Biochemist: The target is an ankyrin repeat-containing protein from Musa: MELVPELFTPMNRELLEAARSGDTNILGTSIPDVHVTAGGNSMLHIAAKQGHTDFCKRVLDLQPLLLPLKNARGDTPLHIAARAGHHQLVNDLISTATERSAQGDDRVRSLVQMANDVRNTALHEAVQNGHEQVVDALMAKAPGVSAVANNVNGVSPLFMAVECESVPIVRRLLEAGEASCDGPNGQTALHSAVLRNHGQYINYTSM

The starting design is an 81-residue minibinder: MTVEEFRKYLKNNKNKDLKEFVDYLLKKGFNPNALKKILGKSSDSIEVILKELKKGDNSKGIDKDDLDELEEAYKEWKKSR

How does it sit?

Structural biologist: Structures and binding effects here are all computed, not measured. The binder's Phe30 and Asn31, with Ala34 in helix 3, lie against the target's Val36–Gly39 loop. From helix 5, Asp66 hydrogen-bonds to that loop, while Asp65 and Glu69 form salt bridges with the target's Lys49 and Arg73, respectively.

Biochemist: Does the binder substitution Asn31→Ile reduce predicted affinity?

Structural biologist: No, it leaves it about the same. This loop position loses its hydrogen bond to the target's Pro5 backbone but still touches Val36 and keeps its backbone bond with Ala38. New packing on Gly40 may compensate. Asn31 stays.

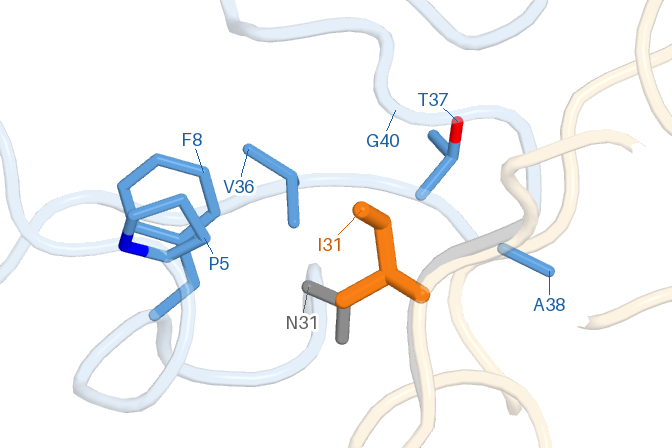
Asn31→Ile near target Pro5, Val36 and Ala38, with the old side chain gray, the new orange and target residues blue. The close-ups each come from a single predicted structure, whose polar contacts are dashed; the discussion ignores those that don't recur across predictions.

Biochemist: Should I expect Ala34→Asp to leave binding intact, or change it?

Structural biologist: Expect a large change for the worse, with no reliable pose. Ala34 nestles against the target's Pro10, Thr37 and Ala38, where a larger, charged group probably cannot fit or stay hydrated.

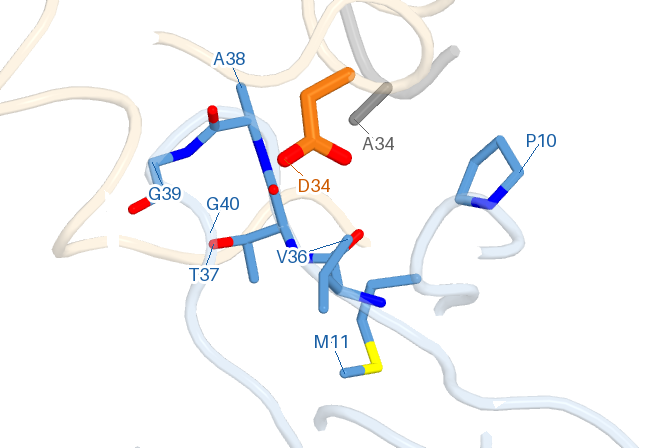
Ala34→Asp, overlaid on the earlier pose, beside target Pro10, Thr37 and Ala38.

Biochemist: Judge the Asn31→Gln/Gly61→Pro variant: does predicted binding drop?

Structural biologist: Yes, it drops. Gln31 loses the hydrogen bond to the target's Pro5, and the binder's Asn33 loses its bond to Glu6. Pro61 rests on the target's Arg13, which glycine only grazed. Isoleucine lost those same bonds harmlessly, so they hardly explain the decline, and neither substitution can be singled out.

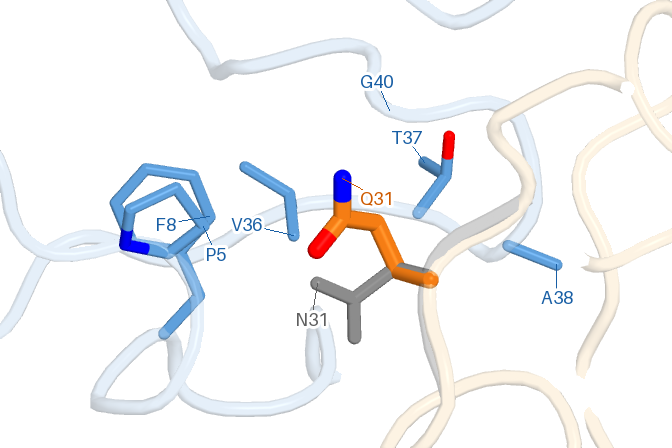
Asn31→Gln near target Pro5, Val36 and Ala38.

Biochemist: Does Asp57→Leu reduce predicted affinity?

Structural biologist: No, it is essentially unchanged. Asp57, in a loop, forms a salt bridge with the target's Arg13, whereas leucine makes no lasting contact. That bridge seems dispensable, but with nothing gained, the starting design stands.

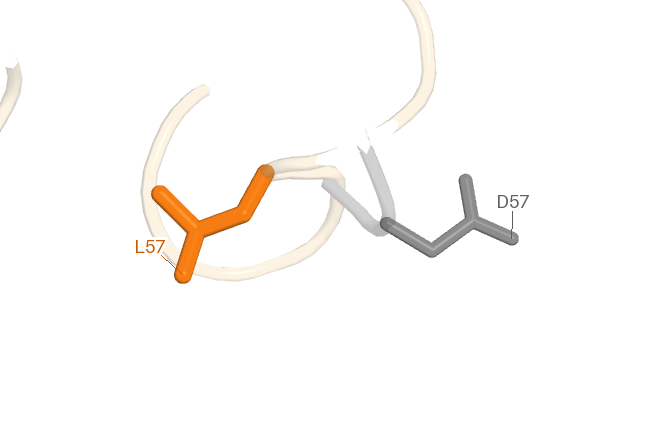
Asp57→Leu, with the old binder overlaid on the new pose and no target residue close enough to draw.

Biochemist: Should I expect Leu35→Ile/Ile38→Gln to change binding?

Structural biologist: Yes, it is predicted to be far worse, without a dependable pose. Both original residues only brush the target's Ala38, so direct contacts explain little. They may support helix 3 within the binder's fold, which altered branching or added polarity could disturb.

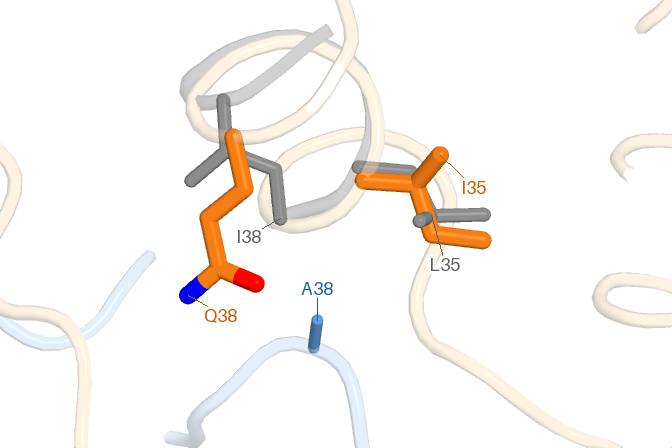
Leu35→Ile/Ile38→Gln near target Ala38.

Biochemist: Judge Lys60→Pro: does modelled binding drop?

Structural biologist: Yes, it drops. Either residue only skims the target's Met11, and the binder's Pro32 even gains contact with Glu6. The contacts don't account for the loss; proline may constrain this loop unfavorably.

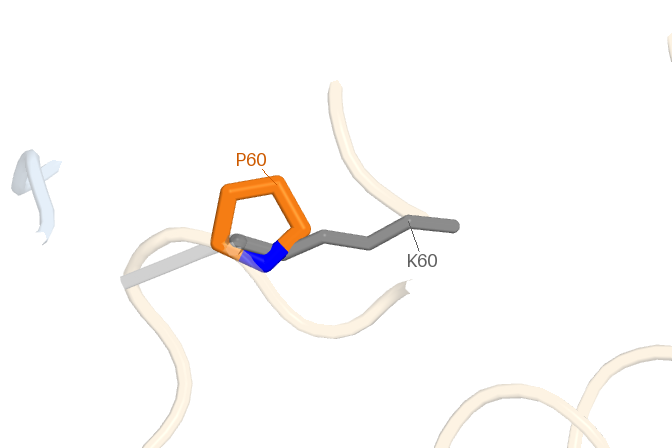
Lys60→Pro, with no target residue close enough to draw.

Biochemist: Does Val22→Leu/Glu69→Met reduce predicted affinity?

Structural biologist: No, it raises it. Position 22, in helix 2, has no persistent target contact either way. Met69 gives up the salt bridge with the target's Arg73 but still lies against that residue and also reaches Gly39. A flexible, nonpolar chain may suit this patch, although Leu22 could contribute indirectly. Both carry forward in the best design so far.

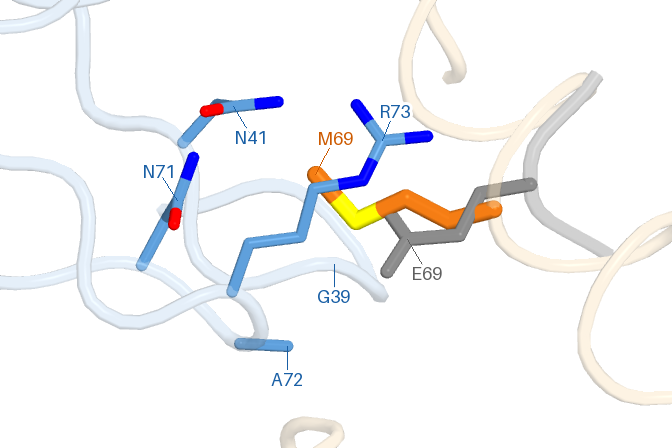
Glu69→Met near target Gly39 and Arg73.

Biochemist: Should I expect Leu35→Tyr/Asp65→Tyr to leave binding intact?

Structural biologist: No, the prediction is much worse, and no convincing pose emerges. In the best design so far, Asp65 hydrogen-bonds to the target's Asn41 and pairs with Arg73. Tyrosine removes that charge, while a ring replacing Leu35, at the edge of the target's Ala38, might crowd helix 3. Either could be responsible.

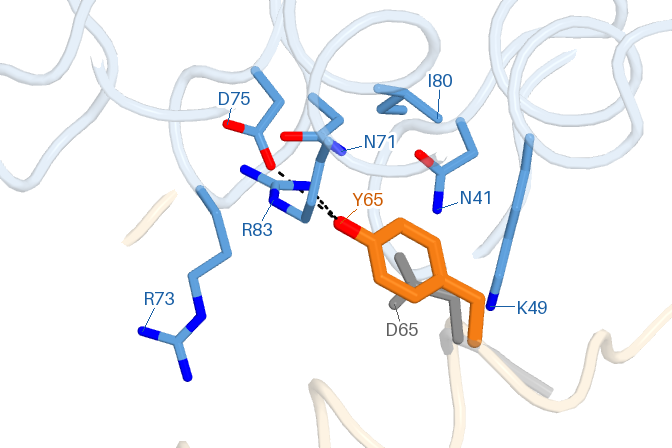
Asp65→Tyr near target Asn41, Lys49 and Arg73.

Biochemist: Judge Lys64→Glu/Met69→Arg: does predicted binding drop?

Structural biologist: Yes, it drops. Position 64, in helix 5, stays clear of the target. Arg69 touches the target's Ala72 and Arg73 but loses Gly39, and brings its positive charge close to Arg73. Repulsion is plausible, though the pair doesn't isolate it.

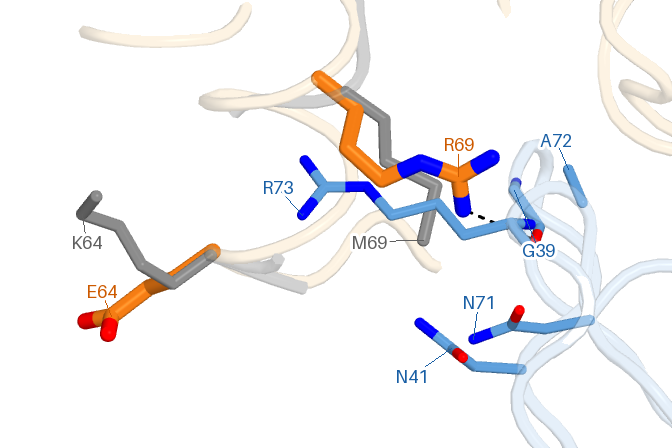
Lys64→Glu/Met69→Arg, with target Gly39, Ala72 and Arg73.

Biochemist: Does Asp66→Asn reduce predicted affinity?

Structural biologist: Yes, sharply, leaving no trustworthy pose. Asp66 hydrogen-bonds to the target's Thr37 and the backbone of Gly39. Asparagine is nearly the same size but is neutral and swaps an acceptor oxygen for a donor, so this loop probably needs the carboxylate.

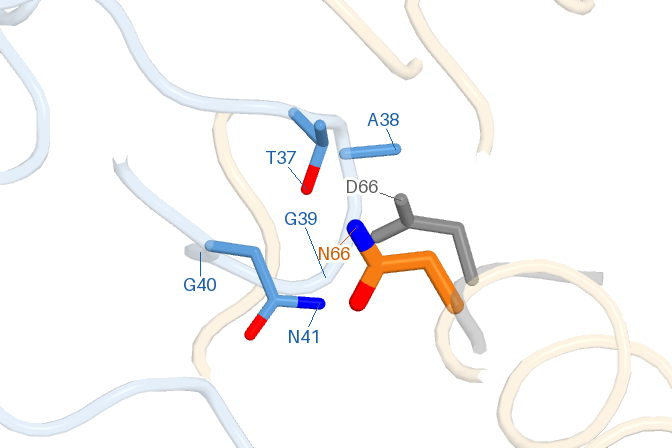
Asp66→Asn, overlaid on the earlier pose, beside target Thr37, Gly39 and Asn41.

Biochemist: Should I expect Asp57→Asn/Met69→Glu to leave binding intact, or change it?

Structural biologist: Expect a change for the worse. Position 57 now has no stable target contact with either residue. Glu69 regains its salt bridge with the target's Arg73 but loses Gly39, and the binder's Glu72 loses its own bridge to Arg73. This fits a preference for methionine, without clearing Asn57.

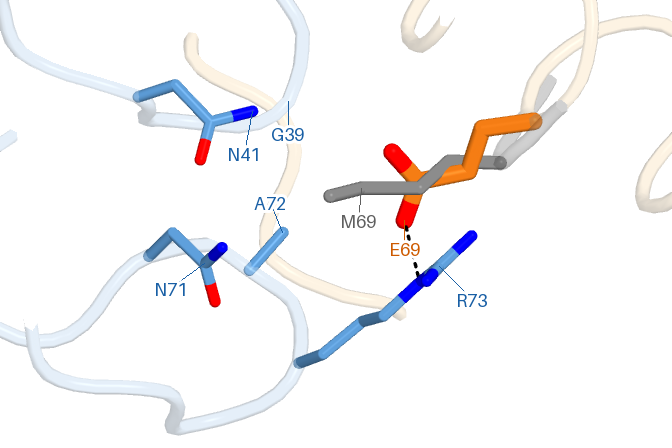
Met69→Glu near target Gly39 and Arg73.

Biochemist: Judge Asp66→Ala: does modelled binding drop?

Structural biologist: Yes, steeply, and the pose becomes uncertain. Alanine's methyl cannot make aspartate's hydrogen bonds to the target's Thr37 and Gly39. Together with asparagine, this points to the carboxylate as an anchor.

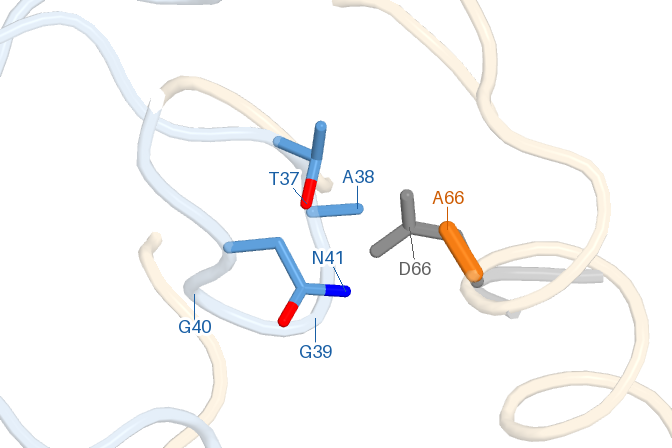
Asp66→Ala, overlaid on the earlier pose, beside target Thr37, Gly39 and Asn41.

Biochemist: Does Gly61→Pro/Lys64→Glu reduce predicted affinity?

Structural biologist: No, it raises it, and both join the best design so far. Where glycine made only glancing contacts, Pro61 settles against the target's Met11, Asn12 and Arg13. Glu64 just reaches the target's Arg20 and Lys49. Proline may steady the loop, and an acid may suit those basic neighbors. Each appeared earlier in a pair that fared worse, so context seems to matter and neither earns sole credit.

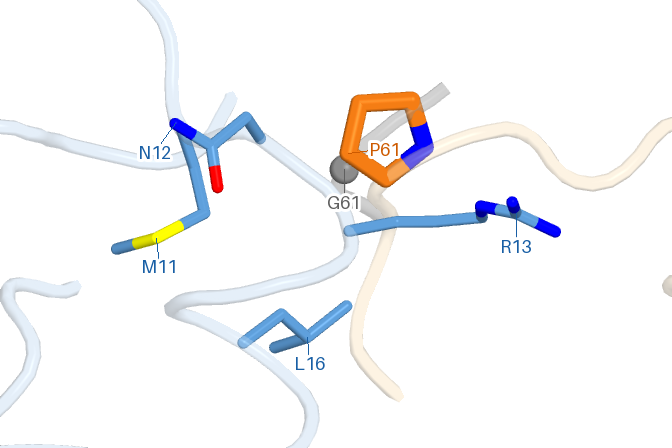
Gly61→Pro near target Met11, Asn12 and Arg13.

Biochemist: Should I expect Ala73→Phe to leave binding intact, or change it?

Structural biologist: Expect a change for the better, so it is kept. In helix 5, alanine makes no sustained target contact, and phenylalanine only brushes the target's Ala72 and Arg73. Elsewhere, the binder's Val3 and Asn31 gain hydrogen bonds to Glu6 and Phe8, respectively, while some other contacts fade. The benefit may be indirect, since the ring's own contacts explain little.

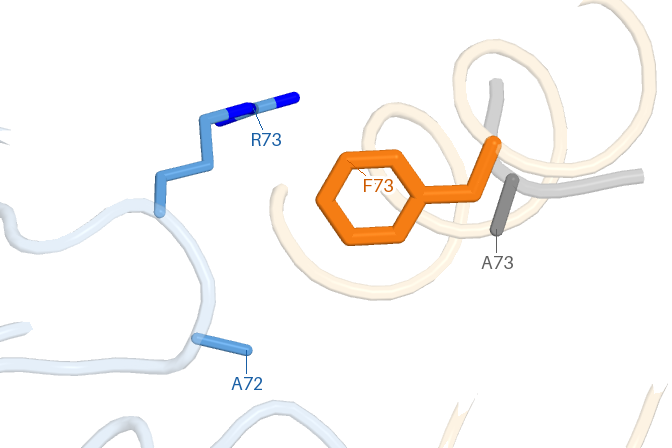
Ala73→Phe near target Ala72 and Arg73.

Biochemist: Judge Pro61→Ser/Ile62→Tyr: does predicted binding drop?

Structural biologist: Yes, by a lot. Pro61 by now lies on the target's Pro10 and Met11 and shares a backbone hydrogen bond with Ala38; serine loses these, merely grazing Arg13 and Leu16. Tyr62 keeps isoleucine's backbone bond to the target's Arg20, but the binder's Asn58 loses its bonds to Glu17 and Arg20. The loop appears to rearrange, through either substitution or both.

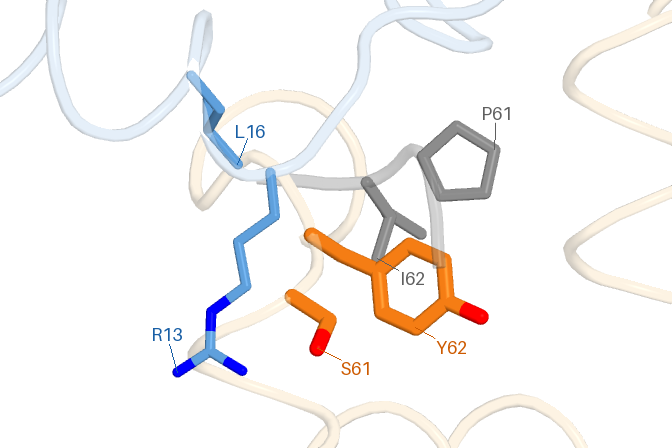
Pro61→Ser/Ile62→Tyr, with the old binder overlaid on the new pose, near target Arg13 and Leu16.

Biochemist: Which design comes out best overall?

Structural biologist: The one carrying Val22→Leu/Gly61→Pro/Lys64→Glu/Glu69→Met/Ala73→Phe, predicted to bind far better than the start, with a confidently modelled interface: MTVEEFRKYLKNNKNKDLKEFLDYLLKKGFNPNALKKILGKSSDSIEVILKELKKGDNSKPIDEDDLDMLEEFYKEWKKSR

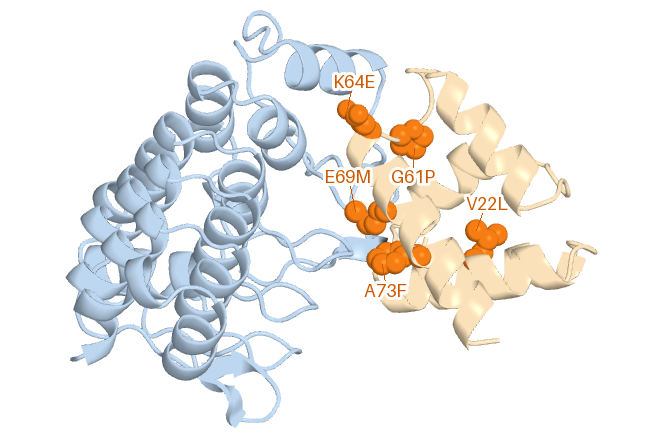
The final complex, with the target pale blue, the binder pale orange and side chains that differ from the start as orange spheres.

Biochemist: What does this target want from a binder?

Structural biologist: The predictions favor a close fit around its Val36–Asn41 loop. On the binder, that means aspartate at 66, a small residue like alanine at 34, and backbone hydrogen bonds to the target's Ala38 from positions 31 and 61. Phenylalanine at 73 helps. With less certainty, since they changed in pairs, the predictions also favor proline at 61 against the target's Pro10 and Met11, and nonpolar methionine at 69 across Gly39, Ala72 and Arg73.

In the final model, the binder's Asp63 pairs with the target's Arg20, Asp68 with Lys49, and Asp65 and Glu72 with Arg73. Yet not every salt bridge matters, as the starting one at 57 shows. Avoid neutralizing Asp66, putting aspartate at 34 or introducing proline at 60. Be wary of positive charge near the target's Arg73, and of disturbing the binder's Leu35, Ile38, Ile62 or Asp65.